Target, the ricin B lectin domain-containing protein from Saprolegnia: MVVYLIADNGKGFGYCNGCSVAGYKIPARTGKWAQNVHVRRVPSGEIALYNQKQKLYWSRCVDCDAKNKPNQVVLRHKTWQESNATRWTCEDVSKTHIRFKDVEGKYLTRDAELPNLAGNLIMSVAWNATAPAPQLWTVTTW

Starting minibinder: QLEIIRFEPRKIKKGGKEYLEVHVKAEDPDGNSYTMIVTLPADKKKSDKDIKKAIKKKLEEFDP

In silico complex, binder last:
């Protein structure tokens, strides 16, 4: 199944084409384009989020190189089996919004304090019950 | 380089002014797909060719 993730500010989930930096894993960020996310079912009832162009899974940064930030969401693993950092659980928050929980109970989050080009970096962080909007996603099929 | 695969324009109002909100799907040469929404002026009737040209110009202004 292919989907597109839209952040609270209307920007799309993806990565910057052609912006690779030596010593860094490719970071998730918001941008004008929402990029295709290939949803893969895991036998446990979790999902993995695959990027077809890079052939890597969207993962929380566990034991990443010192150059990426702790809990940063990055493209890293070629298979979802090799690390539980690739595993997410979809939780309905409303009829129009969902959240993505990692195995540590943290959530896919647009970080408004971390700019990247015209958008923001994406982190996996604890639920913010008083200001959850950056942790809420609209999912579209195109 | 992205190729525009389809677009669906619709009229919207913001602050009492009309705009053309265009939902765009594009692909790269590897077959990966992308979506976005582009807002254009609605002050003149636009053909599909005109809308596509306006979308391409917006792409050149911003966002690698």

All structures and binding outcomes here are computed predictions, not measurements.

## Candidate 1: K25L/T35F

With K25L in binder strand 2 and T35F in strand 3, predicted affinity increases greatly. F35 keeps threonine's backbone hydrogen bond with target A34 and its contacts with target Y4 and W142, while also reaching target I6 and T140. L25 touches target Y4 as well as W142. Together they probably bury more nonpolar surface, outweighing a lost hydrogen bond from binder H23. This becomes the running best.

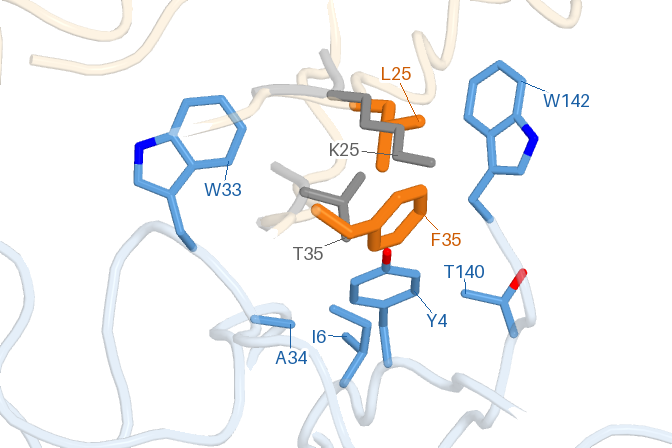
K25L/T35F near target Y4, I6, T140 and W142, with old side chains gray, new ones orange and target residues blue. Dashes in these pictures mark polar contacts in a single prediction; a bond that most other predictions lack is treated as absent in the text.

## Candidate 2: S33I/F35W

S33I/F35W, both in strand 3, is predicted to bind far worse. In the running best, binder S33 hydrogen-bonds to target Y4, which F35 also touches. Isoleucine lacks the hydroxyl and tryptophan may be too bulky, but the candidate cannot be placed reliably enough to check either idea.

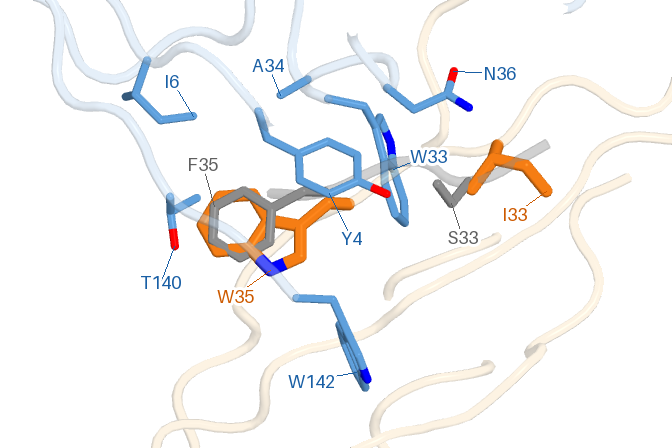
S33I/F35W with target Y4, I6, N36 and W142.

## Candidate 3: H23A/D28Q

The strand 2 pair H23A/D28Q is disfavored by the calculation. Binder D28's salt bridge with target K53 becomes a hydrogen bond from neutral glutamine. A23 meets target W142 more fully than histidine does, and binder D30 picks up a salt bridge to target K53, so the lost charge is only a tentative explanation.

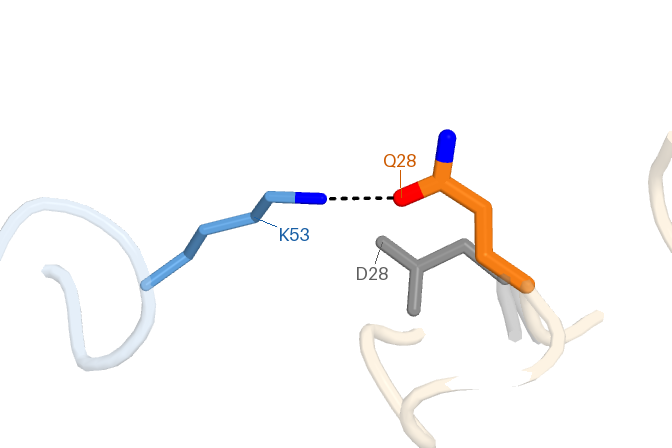
D28Q beside target K53.

## Candidate 4: R10L/V24A

Combining R10L in strand 1 with V24A in strand 2 sharply decreases predicted affinity. Binder V24 rests against target W33, whereas alanine only grazes it, probably leaving the indole less well covered. Binder position 10 also loses its marginal contact with target W142.

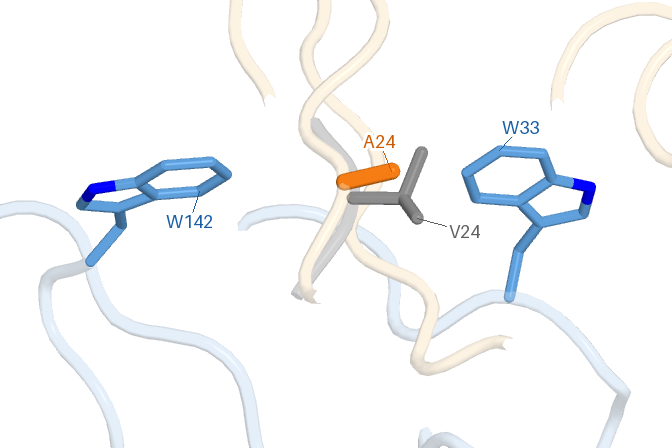
V24A with target W33 and W142.

## Candidate 5: E8I/V24A

E8I in strand 1, paired with V24A, is predicted to diminish binding. I8 lies against target W142, which glutamate hardly reaches, but A24 has no contact with target W33. Both candidates carrying V24A fall behind, suggesting that valine's nonpolar bulk is useful.

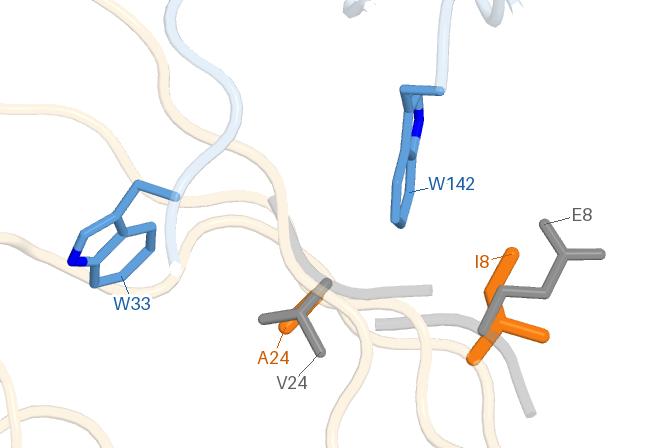
E8I/V24A near target W33 and W142.

## Candidate 6: L2M/F7Y

L2M in the N-terminal loop and F7Y in strand 1 give a design predicted to bind worse. Methionine does not maintain leucine's contact with target W33, while either ring at binder position 7 only brushes target W142. Reduced cover of target W33 is a plausible cause, although binder F62 gains a contact there and the C-terminal loop gains salt bridges.

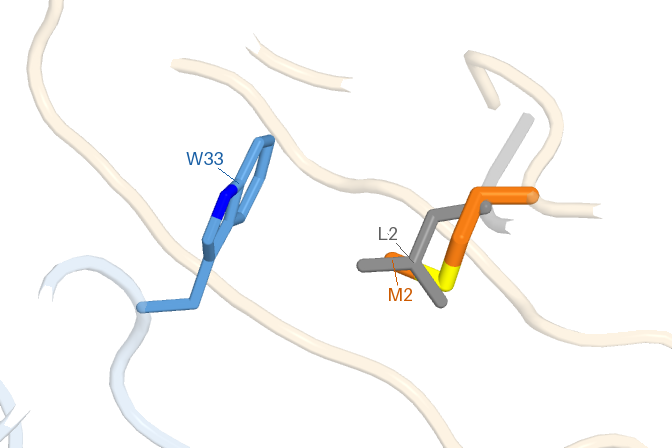
L2M with target W33.

## Candidate 7: M36R/L59A

M36R in strand 3, together with L59A in the helix, is favored by the calculation. Arginine lies along target K32 and W33 as methionine does. A59 retains target W33 but gives up leucine's contacts with target K32.

The gains appear elsewhere: binder E61 and D63 form salt bridges with target K32 and R29, respectively, and binder S33 adds hydrogen bonding to target N36. A smaller helix residue may let the acidic C-terminal loop settle against these basic side chains. Both substitutions join the running best.

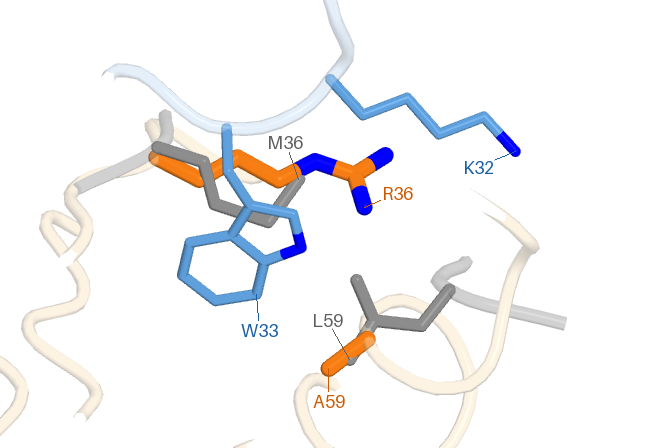
M36R/L59A beside target K32 and W33.

## Candidate 8: S33K/R36M

For S33K/R36M in strand 3, predicted affinity decreases. K33 preserves backbone pairing with target N36 but loses serine's side-chain hydrogen bonds to target Y4 and N36. M36 still touches target K32 and W33, yet the salt bridges from binder E61 and D63 disappear. Either loss could contribute.

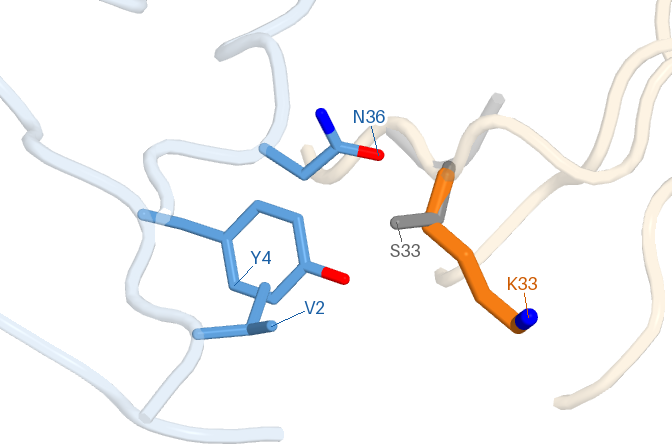
S33K among target V2, Y4 and N36.

## Candidate 9: R6L/F62E

R6L in strand 1 with F62E in the C-terminal loop is disfavored by the calculation. Leucine keeps the contact with target W142. E62 leans on target K32 in place of F62's backbone hydrogen bond, while binder D63 loses its salt bridge to target R29 and binder A59 leaves target W33. The extra acid may shift the loop unfavorably.

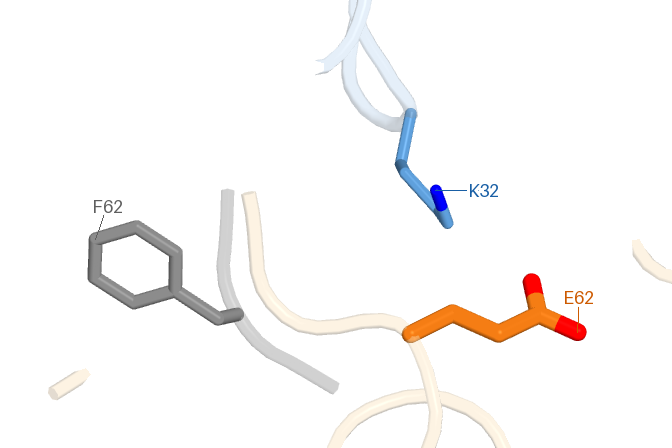
F62E near target K32, with the old binder overlaid on the new pose.

## Candidate 10: S33M/D63L

S33M in strand 3 plus D63L in the C-terminal loop is predicted to diminish binding greatly. These nonpolar replacements remove the hydroxyl that bonds to target Y4 and N36 and the carboxylate that pairs with target R29. No dependable pose emerges, so blaming those losses is an inference from the old contacts alone.

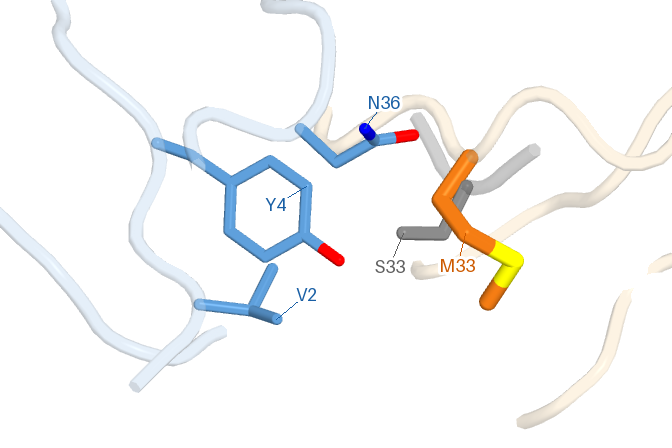
S33M near target V2, Y4 and N36, with the variant overlaid on the earlier design's pose.

## Candidate 11: F7S/F35M

With F7S in strand 1 and F35M in strand 3, the design is predicted to bind much worse. Methionine keeps most of phenylalanine's partners but misses target I6, and binder P64 loses target R29 and L117. A flexible chain may fill the patch less well than a ring. Binder position 7 remains peripheral, although serine there could affect the fold.

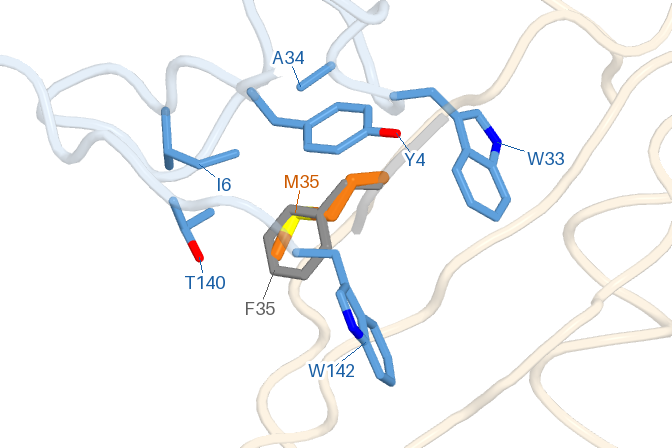
F35M with target Y4, I6, T140 and W142.

## Candidate 12: S33K/E61S

Pairing S33K in strand 3 with E61S in the C-terminal loop decreases predicted affinity. Lysine again forfeits serine's side-chain hydrogen bonds to target Y4 and N36. S61 offers target K32 a hydrogen bond instead of a salt bridge, so polar interactions probably suffer at both sites.

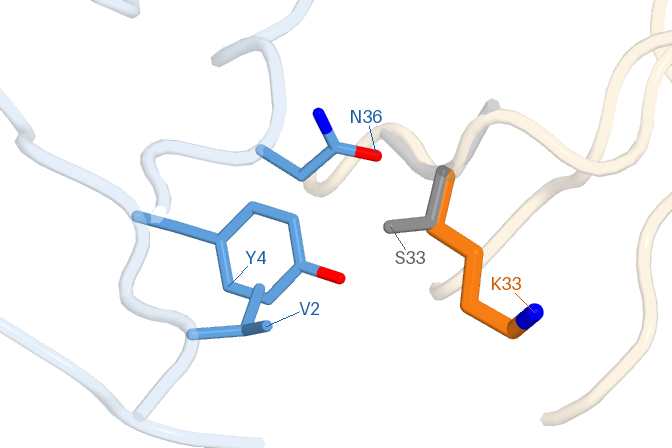
S33K beside target V2, Y4 and N36.

## Candidate 13: R6K/F62Y

R6K in strand 1 with F62Y in the C-terminal loop is predicted to boost binding. Lysine rests on target W142 as arginine does, and tyrosine retains the backbone hydrogen bond to target K32. Charge and aromatic character are conserved, and the unchanged contacts do not explain the gain. This is the new running best.

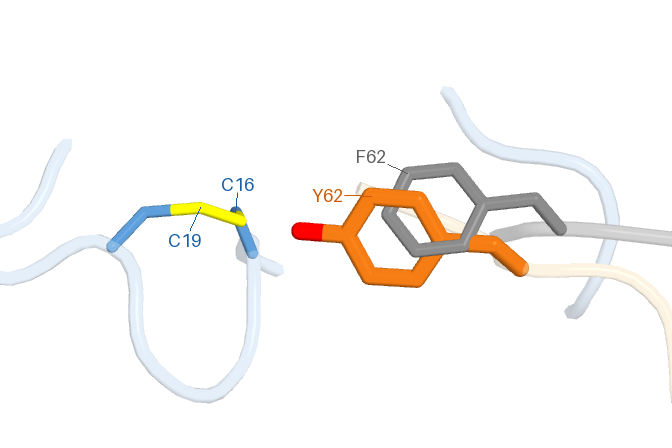
F62Y with target C16 and C19.

## Candidate 14: V24W/Y62Q

V24W in strand 2 plus Y62Q in the C-terminal loop is strongly disfavored by the calculation. W24 still meets target W33, but Q62 loses the backbone hydrogen bond to target K32 and finds no lasting partner. Binder D63 also stops resting against target W33. Crowding by tryptophan or removal of the tyrosine ring could displace the loop.

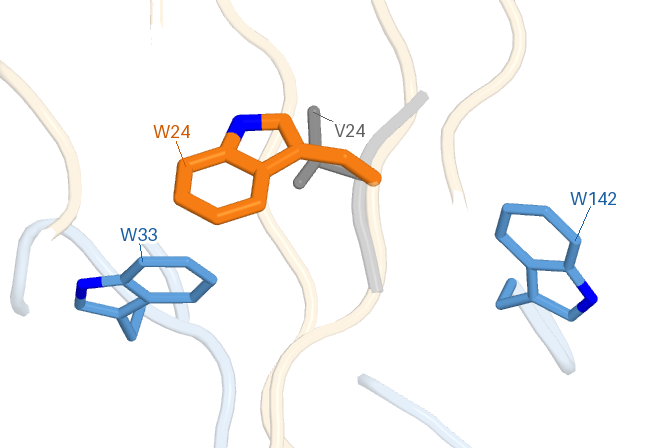
V24W near target W33 and W142.

## Candidate 15: K58H/A59S

The helix pair K58H/A59S is predicted to bind worse. Binder position 58 only skims the target either way, while serine largely loses alanine's contact with target W33. Binder Y62 and P64 also lose backbone hydrogen bonds to target K32 and R29. A polar residue beside the indole may unsettle the adjoining loop.

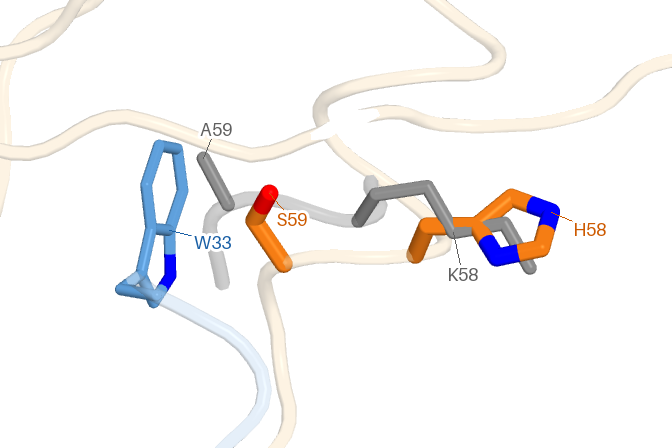
K58H/A59S beside target W33.

## Candidate 16: S33V/F35Y

With S33V/F35Y in strand 3, predicted affinity decreases steeply. Y35 keeps all of phenylalanine's contacts and also presses against target A34. V33 loses serine's hydrogen bonds, including backbone pairing with target N36. That points toward valine, though a cost for burying the tyrosine hydroxyl cannot be excluded.

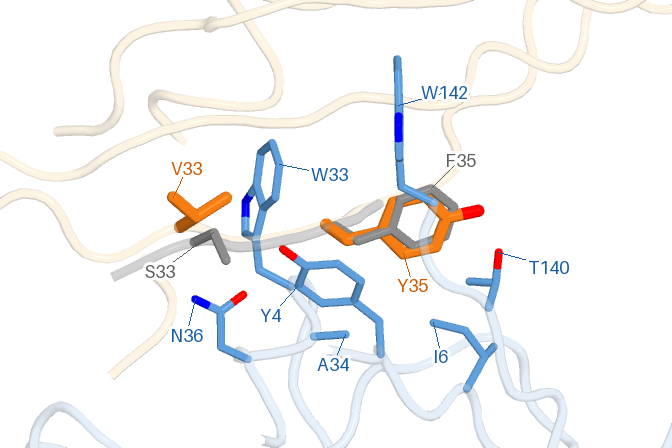
S33V/F35Y with target Y4, I6, A34, N36 and W142.

## Candidate 17: Y34A/E61D

Y34A in strand 3 with E61D in the C-terminal loop is predicted to diminish binding. Alanine keeps contact with target W33 but no longer reaches target Q35. D61 preserves the salt bridge to target K32, yet binder Y62 and D63 lose their hold on that lysine. The missing ring or the shorter acid may outweigh new contacts made by binder Y62 and P64.

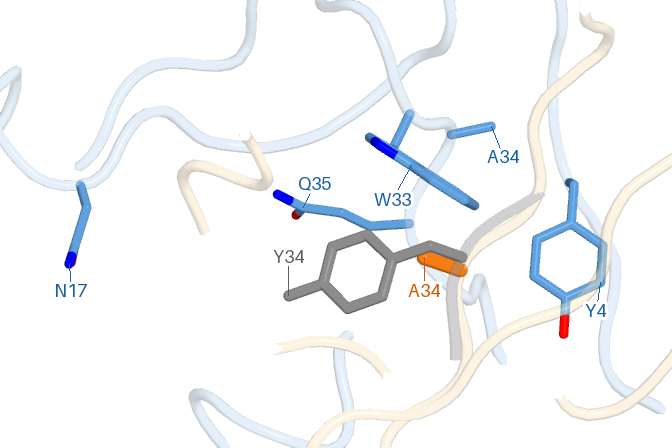
Y34A near target W33, A34 and Q35.

## Candidate 18: K6R/R36K

K6R/R36K, in strands 1 and 3, is disfavored by the calculation. Binder position 6 still contacts target W142, while K36 keeps target W33 but loses target K32. Because the charges are unchanged, side-chain shape or reach probably matters, at either position.

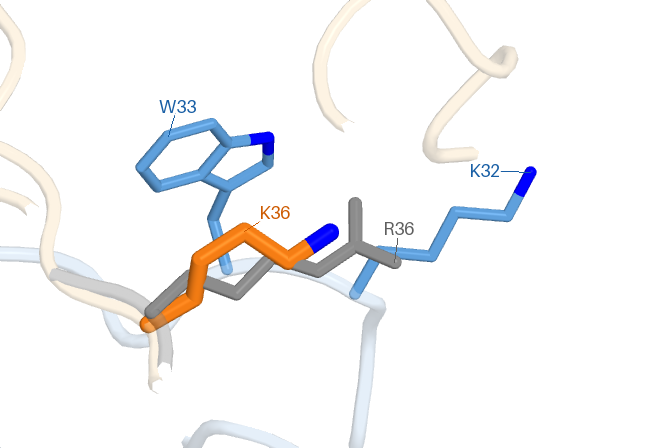
R36K beside target K32 and W33.

## Candidate 19: F35I/D63E

F35I in strand 3 and D63E in the C-terminal loop yield a design predicted to bind far worse. Isoleucine touches target Y4 and I6 but no longer spans to target T140 and W142. E63 loses aspartate's salt bridge with target R29 and its hydrogen bonds to the backbone of target K32 and W33. Preserving nonpolar character and charge appears insufficient when the shapes change.

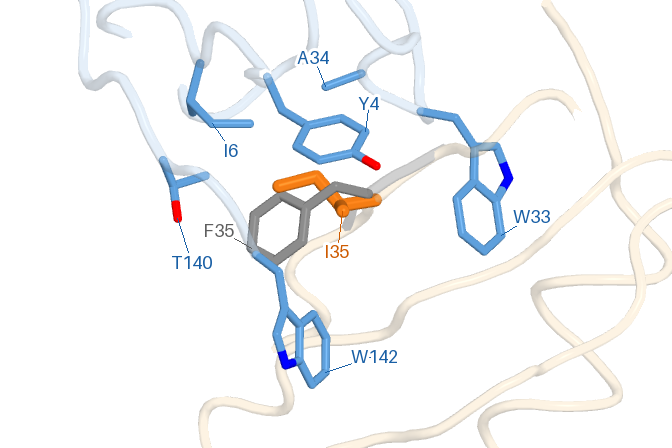
F35I with target Y4, I6, T140 and W142.

## Final design

Candidate 13 is the overall best. It carries R6K/K25L/T35F/M36R/L59A/F62Y and is predicted to bind far better than the starting design.

Final sequence: QLEIIKFEPRKIKKGGKEYLEVHVLAEDPDGNSYFRIVTLPADKKKSDKDIKKAIKKKAEEYDP

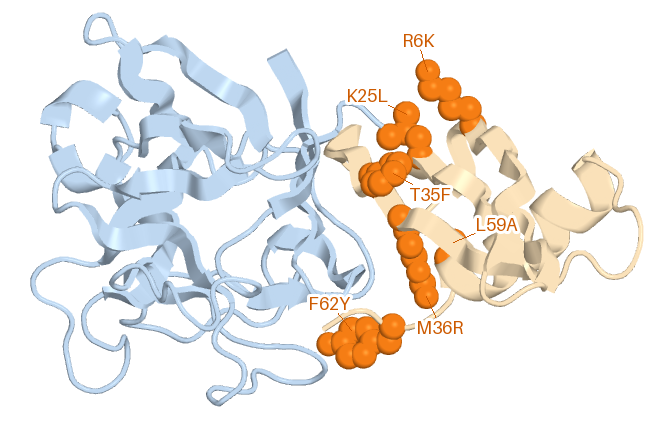
The final complex, with the target pale blue, the binder pale orange and side chains that differ from the start as orange spheres.

## What the predictions favor

Substitutions come in pairs throughout, so preferences at single positions are inferences. The predictions favor a binder strand 3 that pairs its backbone with target A34 and N36. On it, a small hydroxyl-bearing S33 bonds to target Y4 and N36, and F35 spans target Y4, I6, T140 and W142, with nonpolar binder L25 alongside.

Around target W33, they favor modest nonpolar side chains at binder L2, V24 and A59, an aromatic Y34 and a long R36. Acids at binder D28, E61 and D63 match target K53, K32 and R29, respectively. Binder K6 and aromatic Y62 are favored as a pair.

The calculations argue against replacing binder S33 with larger side chains, exchanging F35 even for another aromatic, shrinking or greatly enlarging V24, removing the rings at 34 or 62, and neutralizing the interface acids or changing the length of those in the C-terminal loop.